# Editing a nanobody against a DUF2442 domain-containing protein

The target is a DUF2442 domain-containing protein from Acetobacteraceae.

Target sequence: MIEEQRITGAHMAPGYRLHLTFADGAQGVVDLAPLVARGKVYRAIEAAPGAFRLVFDGTAIEWPDGAGDVVDFCADALRMQMVPARAAAE

Starting nanobody, numbered sequentially along the chain: QVKLEESGGGLVQAGGSLRLSCAASGSLSVLKDVGWFRQAPGKEREFVADINNRSSTTYYADSVKGRFTIYRDNYKNTVYLQMNSLKPEDTAVYYCNAIPRGSLPDYWGQGTQVTVSS

A model of the two together, with the target as the first chain:
Amino acid sequence: MIEEQRITGAHMAPGYRLHLTFADGAQGVVDLAPLVARGKVYRAIEAAPGAFRLVFDGTAIEWPDGAGDVVDFCADALRMQMVPARAAAE
Amino acid sequence: QVKLEESGGGLVQAGGSLRLSCAASGSLSVLKDVGWFRQAPGKEREFVADINNRSSTTYYADSVKGRFTIYRDNYKNTVYLQMNSLKPEDTAVYYCNAIPRGSLPDYWGQGTQVTVSS
Repeated sequence: MIEEQRITGAHMAPGYRLHLTFADGAQGVVDLAPLVARGKVYRAIEAAPGAFRLVFDGTAIEWPDGAGDVVDFCADALRMQMVPARAAAE
Repeated sequence: QVKLEESGGGLVQAGGSLRLSCAASGSLSVLKDVGWFRQAPGKEREFVADINNRSSTTYYADSVKGRFTIYRDNYKNTVYLQMNSLKPEDTAVYYCNAIPRGSLPDYWGQGTQVTVSS
């Protein structure tokens, strides 16, 4: 399959819950807490959870890591991992 | 898909050394970080060390700092963990872990046993 996914909106909620809106209108949540708990490169997200950028017209999201690299996720991967808003309804 | 193969584990007396290897089936360049976790029986898996494949920045758990050194050989697509001054509490199965660039989830090796006798 796969259509190229584009993120059009993102915000970080408490507990490293990344809320996403995609260009096709889909919405959902990715729980980044397990990755942050590993430490390592994911400390960049812990240090500044909201300091991400959408890059490449929303096909990726990245955090600067303070060492000349980034922690990034492609939109396709996030779409596969997210819990859709219907299933994640608050 | 990248496969990770660990080697170099074994039995060693306290104070001794071992070097673990994690050989990747493809180029390390498609991976952001490669590193090691360990798990003793009845305990949760814990972080040991990793290295960023672009910057070569290394990170270590406090329990191994000064005793363990992680490094890579890009020609061999292999990451090594040099373990010196081993202690009985270092006894565990050591797992190689790789974080792909831009993707989820990460990759894990099958594990290699390290046993440190007193």

Every structure and outcome here is computed, not measured.

## The three CDR loops

The first mutant combines p.Asn97Gln and p.Gly102Asp in CDR3. The starting nanobody, our initial template, cannot be placed reliably on the target, so its residues have no assignable contacts. Computed binding goes down. The mutant's placement is also uncertain, leaving no way to separate the longer amide from the added charge.

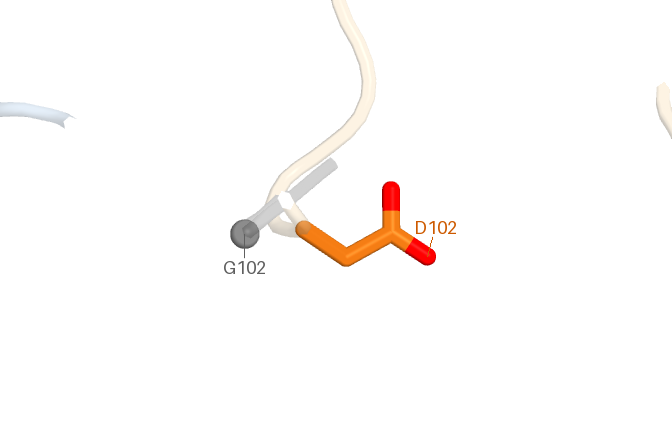
The p.Gly102Asp site, with the old binder overlaid on the new pose and no target residue near enough to draw; close-ups show old side chains gray, new ones orange and target residues blue. Throughout, dashed lines are the polar contacts of just the one model drawn; only those that persist from model to model count as bonds in the text.

Next come p.Lys32Ile and p.Asp33Arg in CDR1, with p.Tyr59Trp in CDR2. These remove one charge, reverse another and enlarge an aromatic ring. The mutant ranks worse, and there is no dependable pose to explain why.

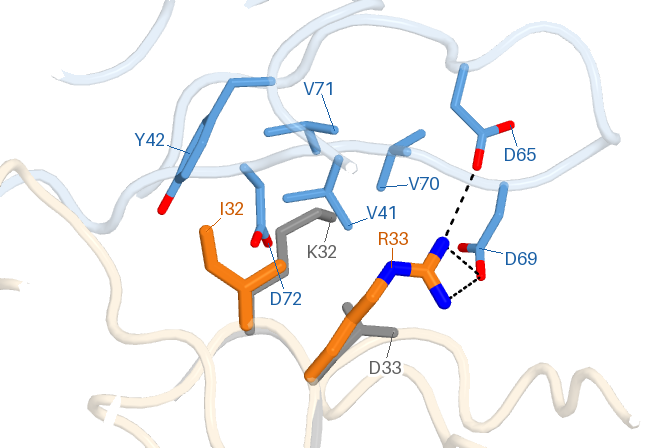
Edits p.Lys32Ile and p.Asp33Arg, with the old binder overlaid on the new pose, near target Val41, Tyr42, Asp65 and Asp69 to Asp72.

The single edit p.Asn97Thr trades a CDR3 amide for a branched side chain with a hydroxyl. It ranks about the same, so the template keeps Asn97. The binding geometry remains unresolved.

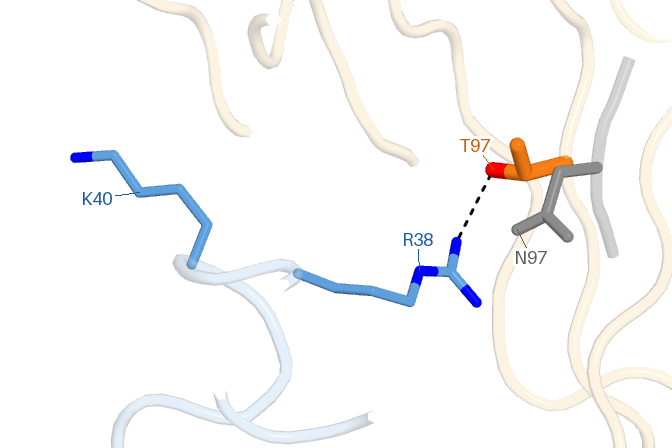
The p.Asn97Thr edit with target Arg38 and Lys40.

In CDR1, p.Asp33Ile replaces an acid with a hydrophobic side chain. This mutant is predicted to bind more weakly. No trustworthy contacts account for it, but simply making this position hydrophobic is evidently not enough in this background.

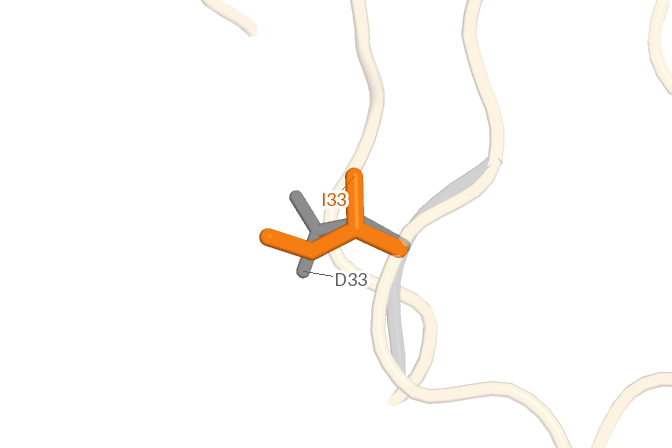
The p.Asp33Ile site, with the old binder overlaid on the new pose and no target residue within drawing range.

With p.Arg54Tyr, CDR2 exchanges a positive charge for an aromatic ring. Computed binding goes down, and the complex is again too uncertain to interpret.

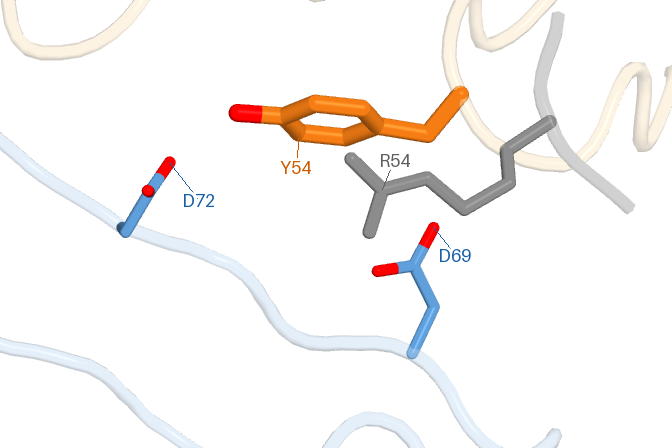
The p.Arg54Tyr edit with target Asp69 and Asp72.

The pair p.Lys32Tyr and p.Arg101Asn removes a positive charge from each of CDR1 and CDR3. It is predicted to bind worse. With no settled pose and both edits made together, the cause stays open.

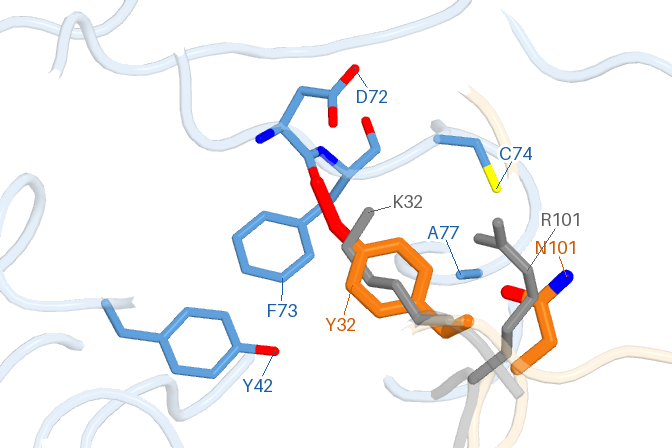
Edits p.Lys32Tyr and p.Arg101Asn, with the old binder overlaid on the new pose, near target Tyr42, Asp72, Phe73, Cys74 and Ala77.

Within CDR3, p.Ile99Val trims a side chain by one carbon, while p.Pro105Val releases the backbone from a proline ring. Neither old residue has an established partner. The mutant ranks better and becomes the template, carrying both edits forward.

There is now a pose to read. Binder Val99 rests against Val41 in a target loop, while binder Val105 makes no consistent contact. The smaller side chain may fit more easily, or losing the proline may let CDR3 take a more suitable shape. This mutant cannot distinguish the two.

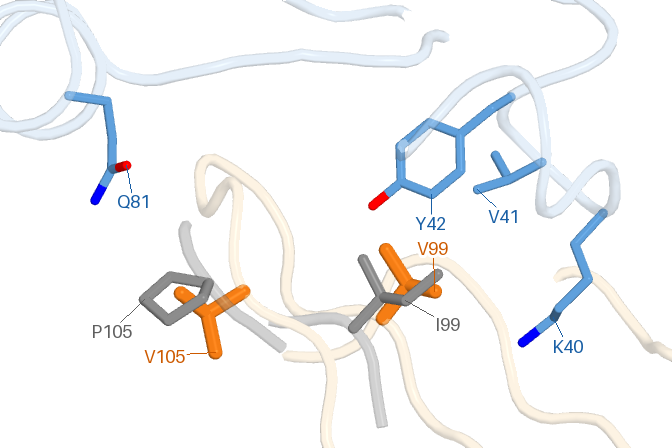
Edits p.Ile99Val and p.Pro105Val with target Lys40, Val41, Tyr42 and Gln81.

## The target surface around Val41 and Asp69

The edit p.Asn52Leu changes a CDR2 asparagine that lies against target Asp69 and hydrogen-bonds to it. Computed binding goes up, and Leu52 joins the template.

The leucine only grazes target Val41, Asp65 and Ala67, and binder Lys32 loses its contact with target Val71, so the contacts do not readily explain the gain. One possibility is that the old hydrogen bond is worth little, since water competes well for an exposed carboxylate, and that a nonpolar side chain better suits the neighborhood of target Val41.

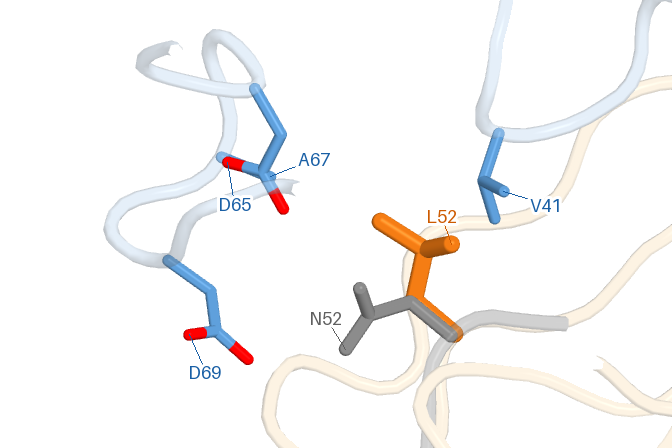
The p.Asn52Leu edit with target Val41, Asp65, Ala67 and Asp69.

The next mutant has an edit in each CDR: p.Asp33Val, p.Ser55Arg and p.Leu104Pro. In the template, Asp33 sits against target Lys40 and Val41 and forms a salt bridge with that lysine. Binder Ser55 brushes target Ala67, and binder Leu104 lies on target Leu35, Phe73, Ala77 and Leu78. The mutant is predicted to bind more tightly, and all three edits enter the template.

The pose shifts. Binder Val33 now meets target Arg38 and Val41, while binder Arg55 has no steady partner. Binder Pro104 settles on a largely hydrophobic patch formed by target Val30, Phe73, Ala77, Leu78 and Gln81. Target Lys40 loses its packing with binder Phe37 and Asp50 and its hydrogen bond with binder Asn97. In exchange, binder Asp50 gains a salt bridge to target Arg38, and binder Lys32 and Leu52 press against target Tyr42 and Val41, respectively.

A plausible reading is that removing the acid at binder position 33 lets the polar contacts reorganize from target Lys40 to Arg38, while proline stiffens CDR3 over the hydrophobic patch. No single edit can take the credit, especially as the similar p.Asp33Ile ranks worse on the starting sequence.

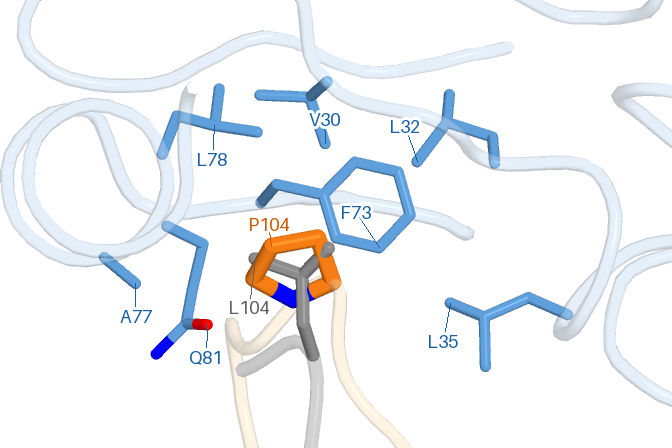
The p.Leu104Pro edit among target Val30, Leu32, Leu35, Phe73, Ala77, Leu78 and Gln81.

## Around target Arg38

In CDR2, p.Asp50Asn neutralizes the acid paired with target Arg38, and p.Leu52Ile reshapes the side chain touching target Val41 and Asp69. Computed binding goes down sharply.

The nanobody no longer has a reliable placement. Loss of the salt bridge is a likely cause, because asparagine keeps roughly the shape of aspartate without its charge. Isoleucine branches closer to the backbone than leucine does, however, and could also disturb the fit.

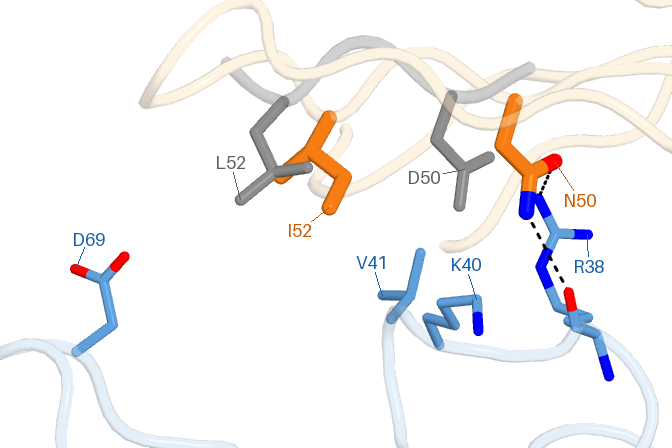
Edits p.Asp50Asn and p.Leu52Ile with target Arg38, Lys40, Val41 and Asp69.

The edit p.Asn97Lys replaces a CDR3 residue that both touches target Arg38 and hydrogen-bonds to it. This mutant ranks far worse.

Its pose is too uncertain to assign contacts. Lysine cannot accept a hydrogen bond from arginine, and it would bring a longer, positively charged side chain next to one, so repulsion and crowding are reasonable suspects. The neutral result for p.Asn97Thr fits this view, as threonine is small and uncharged, though that result comes from a template with no defined pose.

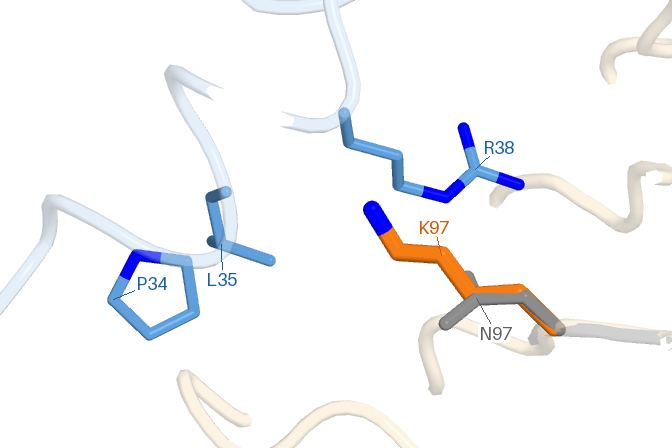
The p.Asn97Lys mutant overlaid on the template's pose, with target Pro34, Leu35 and Arg38.

Three valines change together in p.Val30Ser, p.Val34Ile and p.Val99Ile. In the binder's CDR1, Val30 has no consistent contact and Val34 only skims target Arg38. In CDR3, Val99 nestles against target Leu35, Arg38 and Tyr42. The combination is predicted to bind much more weakly.

Binder Ser30 and Ile34 make much the same minimal contact as their predecessors. Binder Ile99 keeps target Arg38 and Tyr42 but loses Leu35, which also loses contact with binder Asp106. The extra carbon may lift CDR3 off that leucine. This agrees with the earlier gain involving p.Ile99Val, although neither mutant isolates the position.

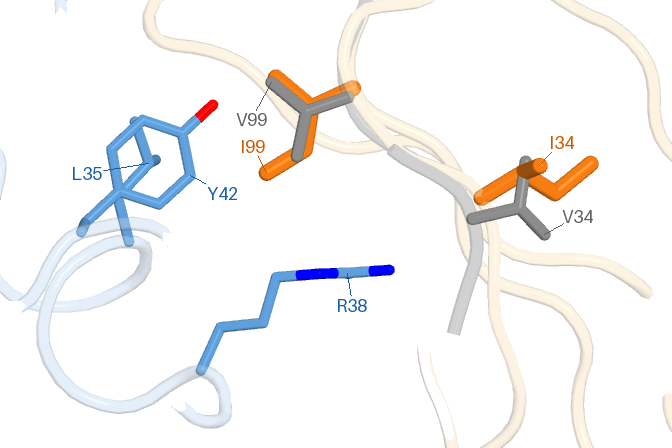
Edits p.Val99Ile and p.Val34Ile with target Leu35, Arg38 and Tyr42.

On its own, p.Val99Asn puts a polar side chain of similar size where valine contacts target Leu35, Arg38 and Tyr42. Computed binding goes down steeply.

Binder Asn99 hydrogen-bonds to target Arg38 and Tyr42 and still lies against the tyrosine. Further hydrogen bonds link binder Tyr59 to target Arg43 and the backbone of binder Asn97 to target Arg38. Meanwhile, target Leu35 loses its packing with binder positions 99 and 106, and target Ala77 loses binder Pro104. The new hydrogen bonds probably fail to repay the lost nonpolar contact and the cost of stripping water from an amide.

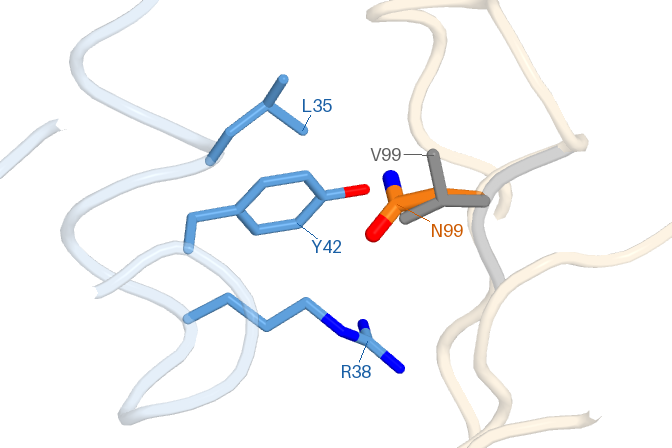
The p.Val99Asn edit with target Leu35, Arg38 and Tyr42.

## Target Phe73, its strand and the neighboring helix

The edit p.Pro104Val replaces the CDR3 ring that sits on target Val30, Phe73, Ala77, Leu78 and Gln81. The mutant is predicted to bind far worse.

Valine keeps target Val30, Phe73 and Gln81 but trades the helix residues Ala77 and Leu78 for Leu32 and Leu35. Elsewhere, binder Lys32 loses its hydrogen bond to the backbone of target Val70, and binder Asp106 comes off target Leu35. Hydrophobicity alone therefore seems insufficient. Proline's shape and restricted backbone probably position the loop, which is also consistent with the gain in the mutant containing p.Leu104Pro.

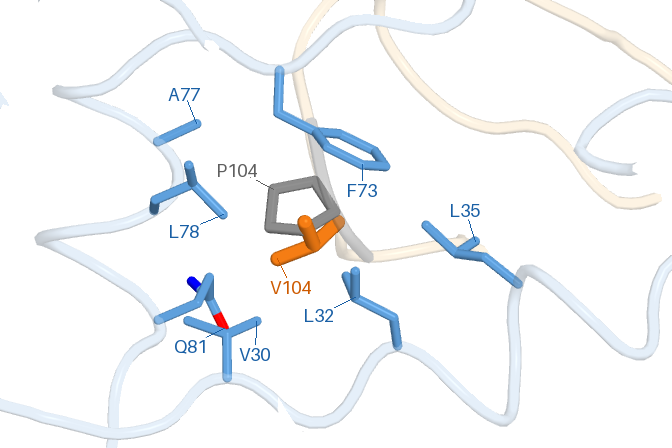
The p.Pro104Val edit among target Val30, Leu32, Leu35, Phe73, Ala77, Leu78 and Gln81.

Another mutant pairs p.Val34Leu with p.Gly102Thr. Binder Val34 has only a glancing contact with target Arg38, while binder Gly102 forms a backbone-to-backbone hydrogen bond with Cys74 in a target strand. It ranks far worse.

No dependable pose remains. Glycine allows backbone angles and close approaches that threonine does not, so the edit may break the pairing with the strand. Leucine at binder position 34 could also contribute by disturbing the nanobody's own packing.

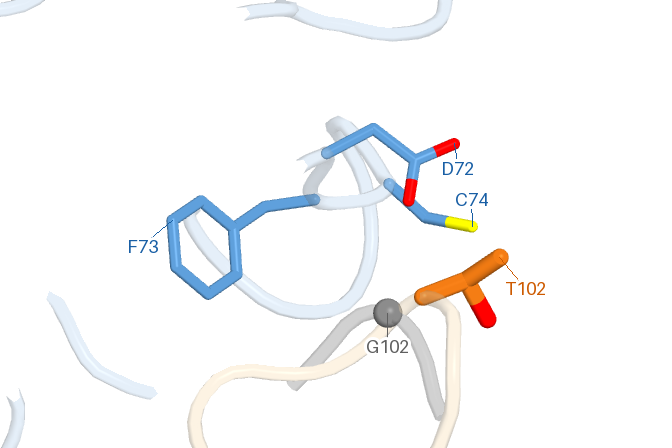
The p.Gly102Thr edit with target Asp72, Phe73 and Cys74.

The edits p.Val34Ile and p.Ser103Val enlarge two lightly engaged binder residues: Val34 beside target Arg38, and Ser103 at the edge of target Leu35, Phe73 and Ala77. Computed binding goes down.

Both new side chains make the same faint contacts as the old ones, so the interface offers no clear explanation. A cost in loop shape or internal packing is possible.

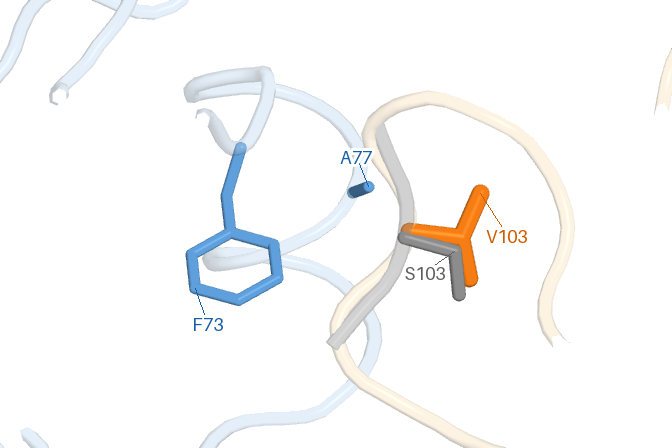
The p.Ser103Val edit with target Phe73 and Ala77.

## The interface as a whole

The best design carries p.Asp33Val, p.Asn52Leu, p.Ser55Arg, p.Ile99Val, p.Leu104Pro and p.Pro105Val. It is predicted to bind far better than the starting nanobody, with moderate confidence in the modelled interface.

Final sequence: QVKLEESGGGLVQAGGSLRLSCAASGSLSVLKVVGWFRQAPGKEREFVADILNRRSTTYYADSVKGRFTIYRDNYKNTVYLQMNSLKPEDTAVYYCNAVPRGSPVDYWGQGTQVTVSS

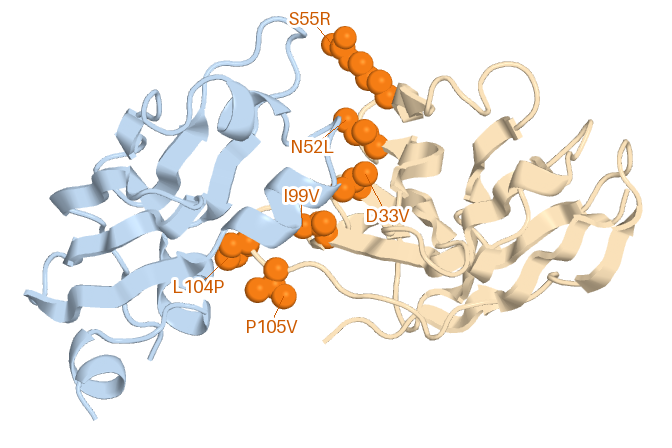
The whole final complex, with the target pale blue, the binder pale orange and side chains that differ from the start as orange spheres.

The predictions favor a binder that surrounds target Arg38 with complementary chemistry: an acid at position 50, a neutral hydrogen-bond acceptor at 97, and nonpolar surface from Val33, Val99 and framework Phe37. Position 99 appears to need a compact hydrophobic side chain that also reaches target Leu35 and Tyr42. Nearby, binder Phe47, Leu52 and Tyr59 between them cover target Lys40 and Val41, while binder Lys32 pairs with target Asp69 and hydrogen-bonds to the backbone of target Val70.

Over the patch around target Phe73, the predictions favor proline at binder position 104, with Gly102 meeting the target strand and Val105 and Asp106 touching target Gln81 and Leu35, respectively.

Single edits argue for leucine over asparagine at binder position 52, and against lysine at 97, asparagine at 99 and valine at 104. Combined edits suggest, less firmly, that a design should avoid neutralizing position 50, enlarging 34 or 99, or adding a side chain at 102.